Interviewer: How does an antibody grip a surface where acidic and basic side chains crowd around exposed backbone, and water competes for every polar group? That is the problem at this site on a winged helix-turn-helix domain-containing protein from an unclassified Nocardioides.

The target sequence is: MLEVQDIRIDPATRRAWKGGDEVVLSRKEFDLVHALISRAGDIVTRDELMRDVWHTTFWTSSKTIDVHLGWVRRKLGDDSRRPHLITTIRGQGLRFEKEAPATKV

The starting antibody Fv is: VH: EVQLVESGGGLVQPGGSLRLSCAASGFTSDIYSVHWVRQAPGKGLEWVASIYTRDGSTYYADSVKGRFTISADTSKNTAYLQMNSLRAEDTAVYYCARREPVTEYNPRPKDYWGQGTLVTVSS VL: DIQMTQSPSSLSASVGDRVTITCRASQSVFSSLAWYQQKPGKAPKLLIYSASTLQSGVPSRFSGSRSGTDFTLTISSLQPEDFATYYCQQDFSFHFTFGQGTKVEIK

The predicted pose of the binder on its target:
Amino acid sequence: MLEVQDIRIDPATRRAWKGGDEVVLSRKEFDLVHALISRAGDIVTRDELMRDVWHTTFWTSSKTIDVHLGWVRRKLGDDSRRPHLITTIRGQGLRFEKEAPATKV
Amino acid sequence: EVQLVESGGGLVQPGGSLRLSCAASGFTSDIYSVHWVRQAPGKGLEWVASIYTRDGSTYYADSVKGRFTISADTSKNTAYLQMNSLRAEDTAVYYCARREPVTEYNPRPKDYWGQGTLVTVSS
Amino acid sequence: DIQMTQSPSSLSASVGDRVTITCRASQSVFSSLAWYQQKPGKAPKLLIYSASTLQSGVPSRFSGSRSGTDFTLTISSLQPEDFATYYCQQDFSFHFTFGQGTKVEIK
């Protein structure tokens, strides 16, 4: 069981939770969350995500990452404009946050 | 069109037993959880027990652990609460609540409640 | 168990008032907090889940917010149908707990 914030996943059963509520993720959605949460606090590059989730080292677009991220954010209750779970780091990749970012005025 | 109906409440003496049922109809998901929540007369809500139907995991409030058993028969779309060694403080309206997770077919978590069944524990 | 301390226990308000109810968790529950509305003789109704997300069909005058372990339910302009008892519930742990409730009464 991997746990960060109120997100829990179990790679053995491929189950995910937001708090005590189960969230049903597709195969690719689960693999995306797994890749990010296992490296929580670190930036996971788009190359690493394409290799590890989509099993390719040759690609011309990583838009599928953004599509799946949008679905993941919706299912986990993350806000794409002001995310507290998964942050996009422009030019680098994605980071699963260990704790919610501080709110600014 | 979806419906949860509790049944099995009634008057029982201390130390007695009752079995509550929560019958579900109109639901299409086979991944869900069932929660029993009770409310003593004039009091607030108290969570009692939960079952997750996918793996049969169960959880109990400390006040009922060892006395109550939650179960589910997914082939009958019915959950149960077996209540043994009943006490006066178990007197309450018992609600069943069904939670369905976010899925590709259910974009928001679903939360459904029955109307409750009264359990009275009195000499 | 995670204790949920809700305040006030009751309040009186008029139609059109801004109403604020608070709930404090005894430890971090992150955003795993729900708000329920209950009218006499009825089952509770989910208003807000994940601290701030409105459930389908809930009027936009309801809002929720989080600051650390402190959570707030706000009704921006109270309506006649909003006179009810409100409960917070943490759903972070598998051992769920409710606040004591806040009764909102007509003034």

Designer: Every structure and every effect on binding here comes from computation, not measurement. H: and L: mark the binder's heavy and light chains, and residues without a prefix belong to the target. Numbering runs sequentially along each chain. Each mutant is made from, and compared with, the best design so far, called the reference.

Interviewer: How does H:Pro101 to Ala, in CDR-H3, compare with the starting design?

Designer: It probably outperforms it, and becomes the reference. Proline rests against Glu22 and Val24, while alanine keeps only Glu22. However, neighbouring H:Val102 gains a backbone hydrogen bond to Glu22 and contact with Val23, and H:Pro107 now meets Arg74. Removing the rigid ring may let the loop align better with the target's backbone.

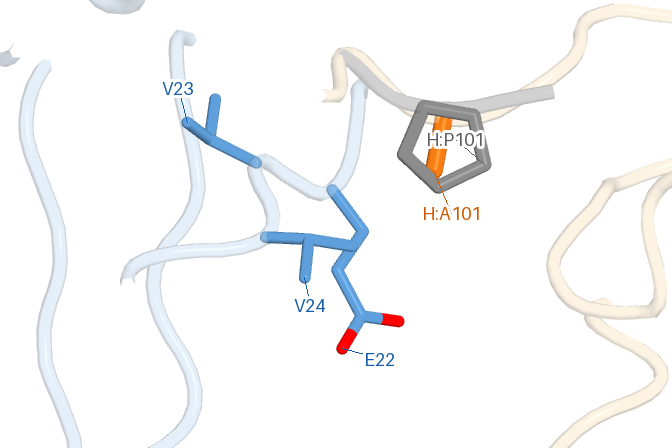
H:Pro101 to Ala beside Glu22, Val23 and Val24, with the old side chain gray, the new one orange and target residues blue. Each close-up shows one of several predicted models, with close polar atoms joined by dashes; some don't hold up in repeat predictions, and the text doesn't count them.

Interviewer: Briefly, what does H:Arg99 to Lys do to binding?

Designer: Little effect is predicted, so arginine stays. Either side chain forms a salt bridge from CDR-H3 to Asp21, suggesting that a positive charge serves here in either shape.

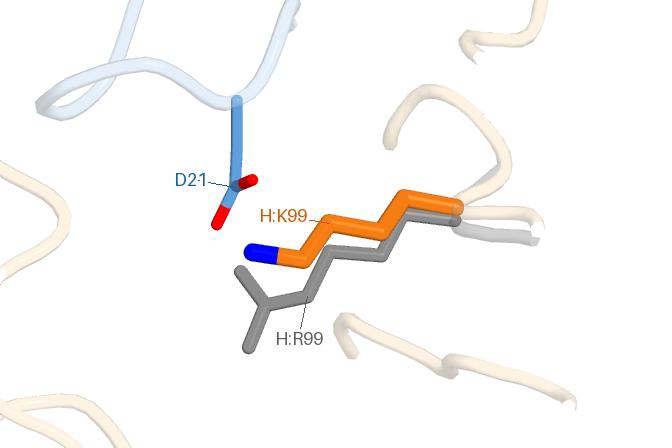
H:Arg99 to Lys beside Asp21.

Interviewer: Is binding diminished in the L:Phe94 to Gln mutant?

Designer: Yes, predicted binding is diminished. This CDR-L3 phenylalanine lies against Trp17 and Gly20. Glutamine only grazes Arg8 and Gly20, and L:Phe92 loses its backbone hydrogen bond to Arg8. A flexible polar amide seems a poor substitute for a broad nonpolar ring.

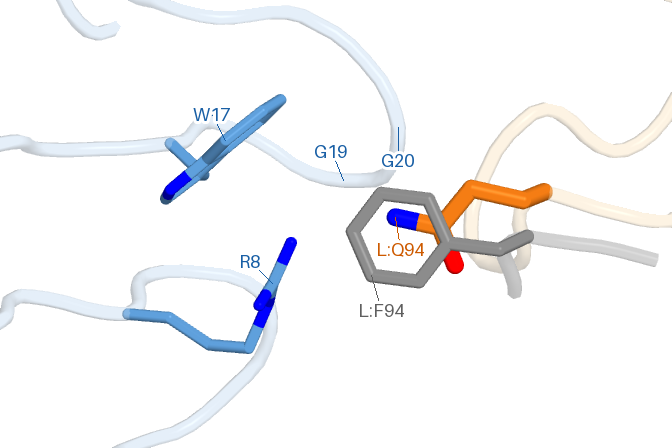
L:Phe94 to Gln with Arg8, Trp17, Gly19 and Gly20.

Interviewer: Would L:Ser31 to Asn strengthen the grip?

Designer: No, modelled binding stays roughly where it was, and serine remains. In CDR-L1, serine hydrogen-bonds to Asp6 and Lys18. Asparagine bonds to His84 instead, while H:Tyr52 settles against Gly20. The gains may simply offset the losses.

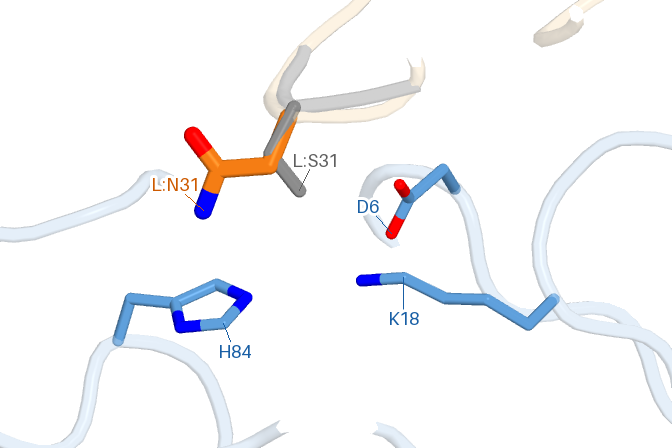
L:Ser31 to Asn with Asp6, Lys18 and His84.

Interviewer: Does H:Arg54 to Glu make this a weaker binder?

Designer: Yes, it is predicted to be far weaker. This CDR-H2 arginine forms a salt bridge with Glu22 and lies against both it and Arg15, despite sharing the latter's charge. The mutant has no reliable binding pose, so its contacts are unknown. Plausibly, reversing the charge turns attraction to Glu22 into repulsion.

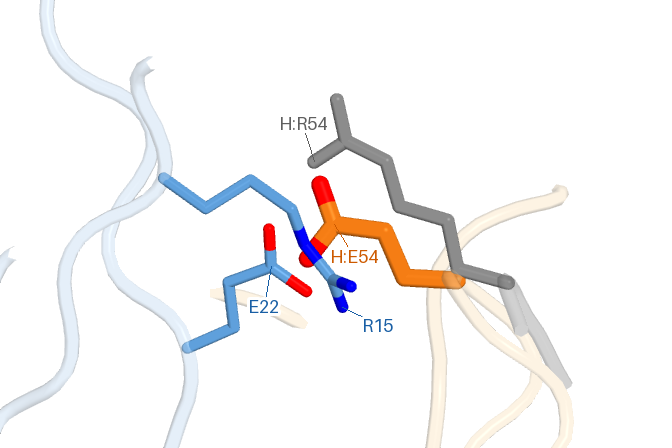
H:Arg54 to Glu, overlaid on the reference pose, with Arg15 and Glu22.

Interviewer: How does H:Arg54 to Tyr fare against the reference?

Designer: It probably underperforms by a wide margin, again with no dependable pose. Tyrosine offers bulk without a negative charge, so repulsion alone cannot explain both results. Neither replacement can form the salt bridge to Glu22, which points to that as the shared loss.

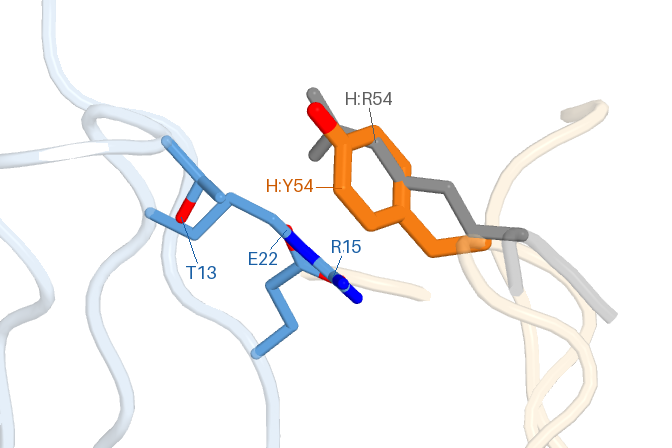
H:Arg54 to Tyr, overlaid on the reference pose, with Thr13, Arg15 and Glu22.

Interviewer: In short, L:Phe94 to Thr and binding?

Designer: It is expected to impair binding severely. The complex is too uncertain to read contacts from, but short, branched threonine presumably cannot span the surface that phenylalanine covers on Trp17 and Gly20.

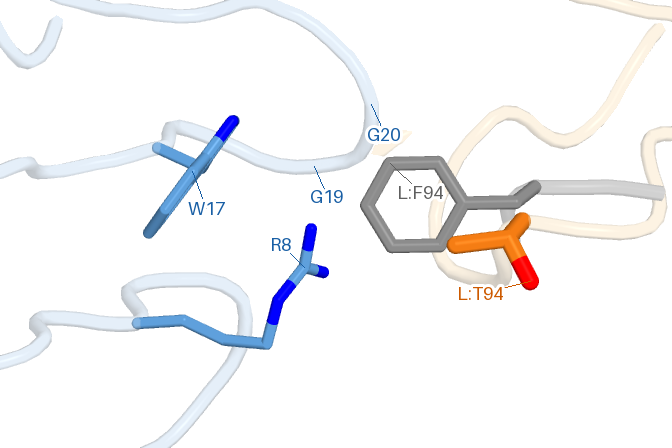
L:Phe94 to Thr with Arg8, Trp17, Gly19 and Gly20.

Interviewer: Is binding reduced with L:Phe30 to Glu?

Designer: Yes, computed binding is reduced. Both side chains reach from CDR-L1 to Gln5 and Asp6, so the contacts alone do not explain it. One possibility is that a carboxylate is costly to draw out of water beside acidic Asp6.

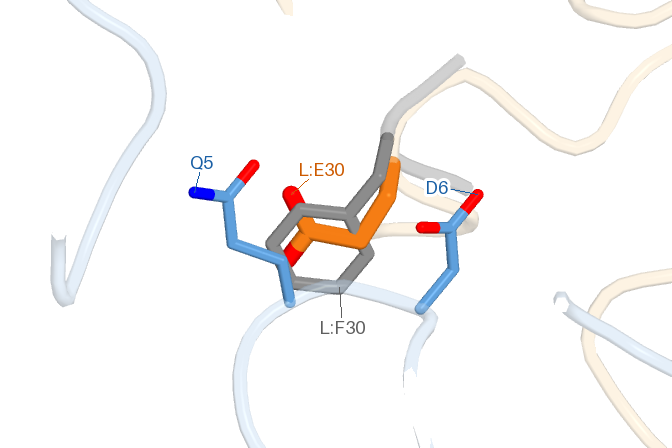
L:Phe30 to Glu beside Gln5 and Asp6.

Interviewer: Would H:Ile31 to Leu tighten the hold on the target?

Designer: No, it loosens the predicted hold. In the reference, this CDR-H1 isoleucine sits against Glu22, whereas leucine only brushes Val24. The two are equally large and both nonpolar, so where the side chain branches seems to matter.

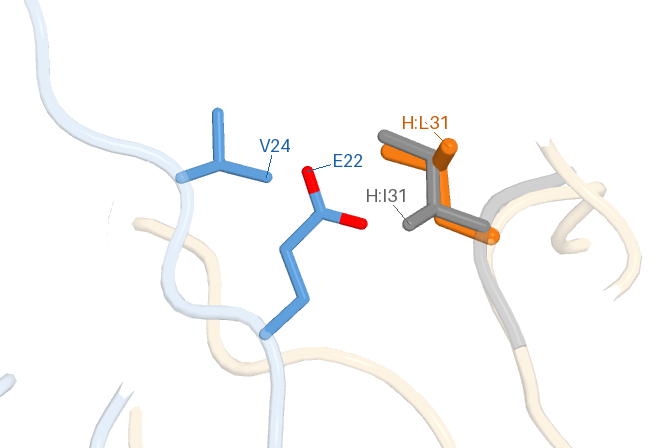
H:Ile31 to Leu with Glu22 and Val24.

Interviewer: Does L:Ser32 to Phe weaken the binder?

Designer: Yes, greatly, according to the prediction. This CDR-L1 serine hydrogen-bonds to Asp6, and with phenylalanine no trustworthy pose emerges. The ring lacks the hydroxyl and may also be too large for the space; this mutant cannot separate those explanations.

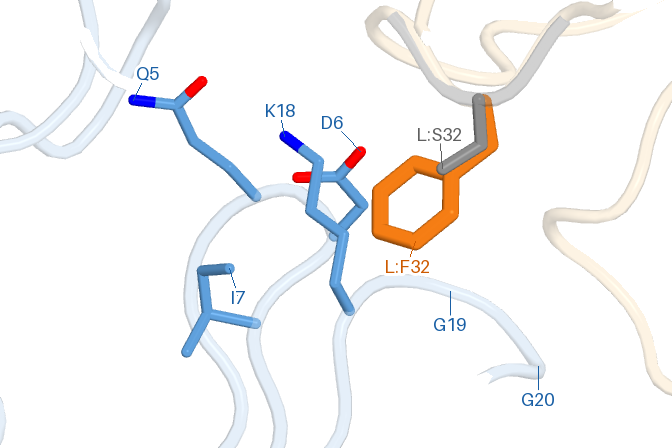
L:Ser32 to Phe, overlaid on the reference pose, with target residues including Asp6, Lys18 and Gly20.

Interviewer: How would you rate H:Ala101 to Lys against the reference?

Designer: It probably falls far short, so alanine stays. Lysine touches Val24 in place of alanine's contact with Glu22, and gains no salt bridge. H:Glu104 also ends up near the like-charged Glu29. The long side chain may push the loop into a less favorable arrangement.

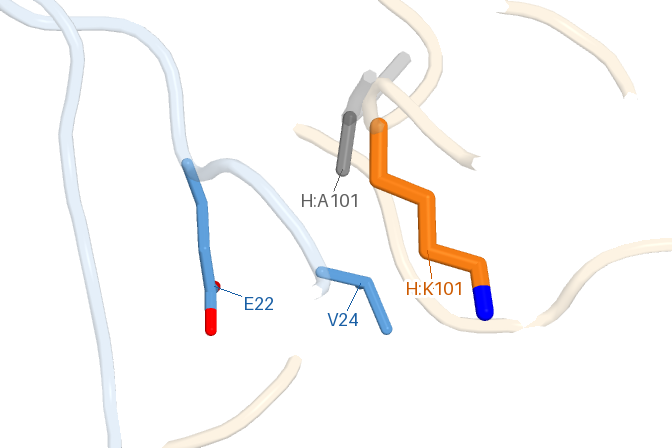
H:Ala101 to Lys with Glu22 and Val24.

Interviewer: Briefly, what about H:Pro107 to Leu?

Designer: It improves predicted binding and joins H:Ala101 in the reference. Proline at this CDR-H3 position touches only Arg74, while leucine reaches the helical residues Trp71, Arg74 and Lys75. H:Glu104 also gains contact with Trp71, and H:Tyr52 with Gly20. Arginine and lysine have long hydrocarbon stems, which together with tryptophan likely give leucine a nonpolar resting place.

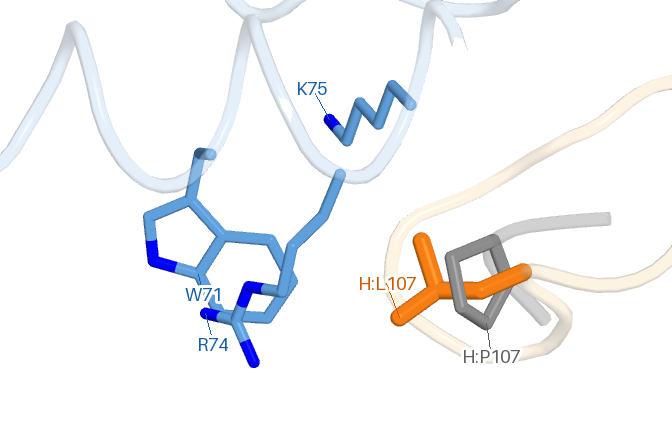
H:Pro107 to Leu with Trp71, Arg74 and Lys75.

Interviewer: Is binding diminished by H:Asp55 to Glu?

Designer: No, it is predicted to be about the same, and aspartate stays. Both acids form a salt bridge from CDR-H2 to Arg15. Glutamate loses the close packing against Arg15 and approaches negatively charged Glu22, while H:Ile31 gains contact with Glu22. These shifts may roughly cancel.

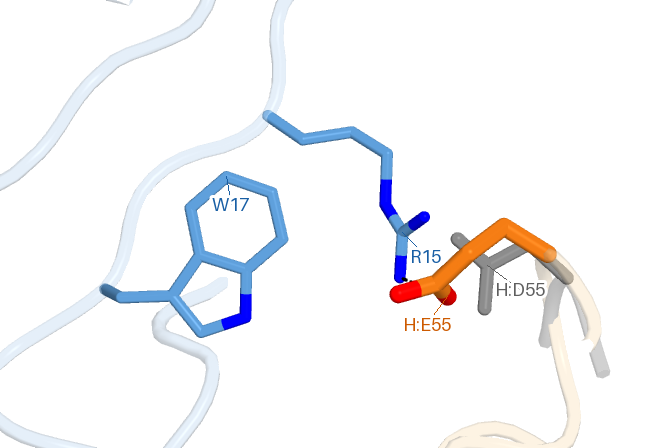
H:Asp55 to Glu with Arg15 and Trp17.

Interviewer: Would H:Val102 to Ile strengthen the grip?

Designer: Yes, it strengthens modelled binding and enters the reference. Both residues make backbone-to-backbone hydrogen bonds with Glu22 and Val24 and nestle against Val23 and Lys75, so no new partner explains the gain. Isoleucine keeps valine's branching near the backbone, and its extra carbon may fill the space more snugly.

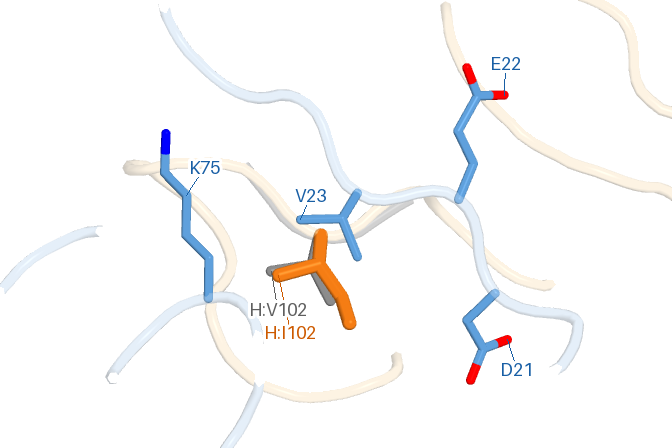
H:Val102 to Ile with Asp21, Glu22, Val23 and Lys75.

Interviewer: Does L:Phe94 to Tyr make a weaker binder?

Designer: Yes, it is expected to be weaker, so phenylalanine stays. In the current reference, that ring contacts Arg8, Trp17 and Gly20. Tyrosine merely skims Arg8, and H:Tyr52 loses its packing against Gly20. The added hydroxyl may keep the ring from seating, so being aromatic appears insufficient.

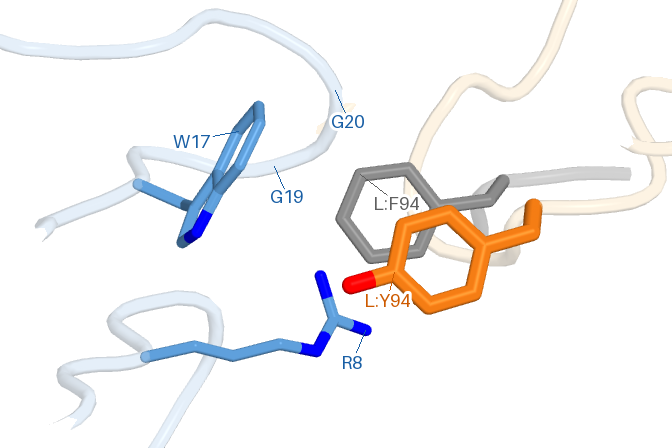
L:Phe94 to Tyr with Arg8, Trp17, Gly19 and Gly20.

Interviewer: Which design comes out best overall?

Designer: The one combining H:Pro101 to Ala, H:Pro107 to Leu and H:Val102 to Ile, all in CDR-H3. Its predicted binding is far better than the starting design's, and its interface is modelled with confidence.

Its sequence is: VH: EVQLVESGGGLVQPGGSLRLSCAASGFTSDIYSVHWVRQAPGKGLEWVASIYTRDGSTYYADSVKGRFTISADTSKNTAYLQMNSLRAEDTAVYYCARREAITEYNLRPKDYWGQGTLVTVSS VL: DIQMTQSPSSLSASVGDRVTITCRASQSVFSSLAWYQQKPGKAPKLLIYSASTLQSGVPSRFSGSRSGTDFTLTISSLQPEDFATYYCQQDFSFHFTFGQGTKVEIK

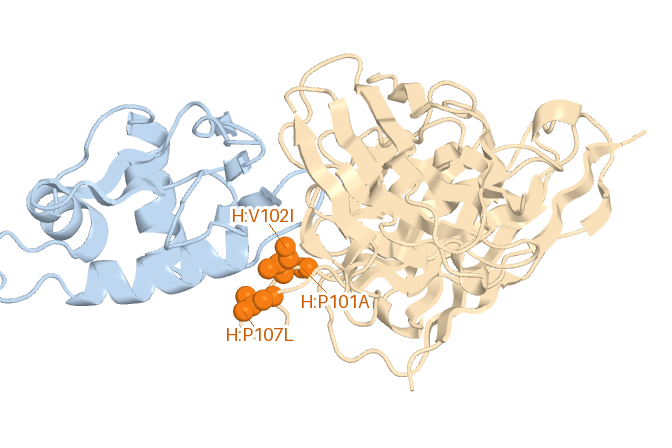
The whole final complex, with the target pale blue, the binder pale orange and side chains that differ from the start as orange spheres.

Interviewer: What does this target want from a binder?

Designer: The predictions favor a CDR-H3 that pairs its backbone with Glu22 and Val24 and lays nonpolar side chains against the helix. That means small alanine at H:101, isoleucine at H:102 against Val23 and Lys75, and leucine at H:107 against Arg74 and Lys75. In the final model, H:Glu104 adds contact with Trp71 and a salt bridge to Lys75.

They also favor matched charges: arginine at H:54 for Glu22, arginine or lysine at H:99 for Asp21, and either acid at H:55 for Arg15. Elsewhere they prefer phenylalanine at L:94 and L:30, isoleucine at H:31, and serine at L:32 for its bond to Asp6, while L:31 accepts serine or asparagine.

They argue most strongly against glutamate or tyrosine at H:54, lysine at H:101, phenylalanine at L:32 and threonine at L:94. They also disfavor glutamate at L:30 and glutamine at L:94, and even near matches such as leucine at H:31 or tyrosine at L:94.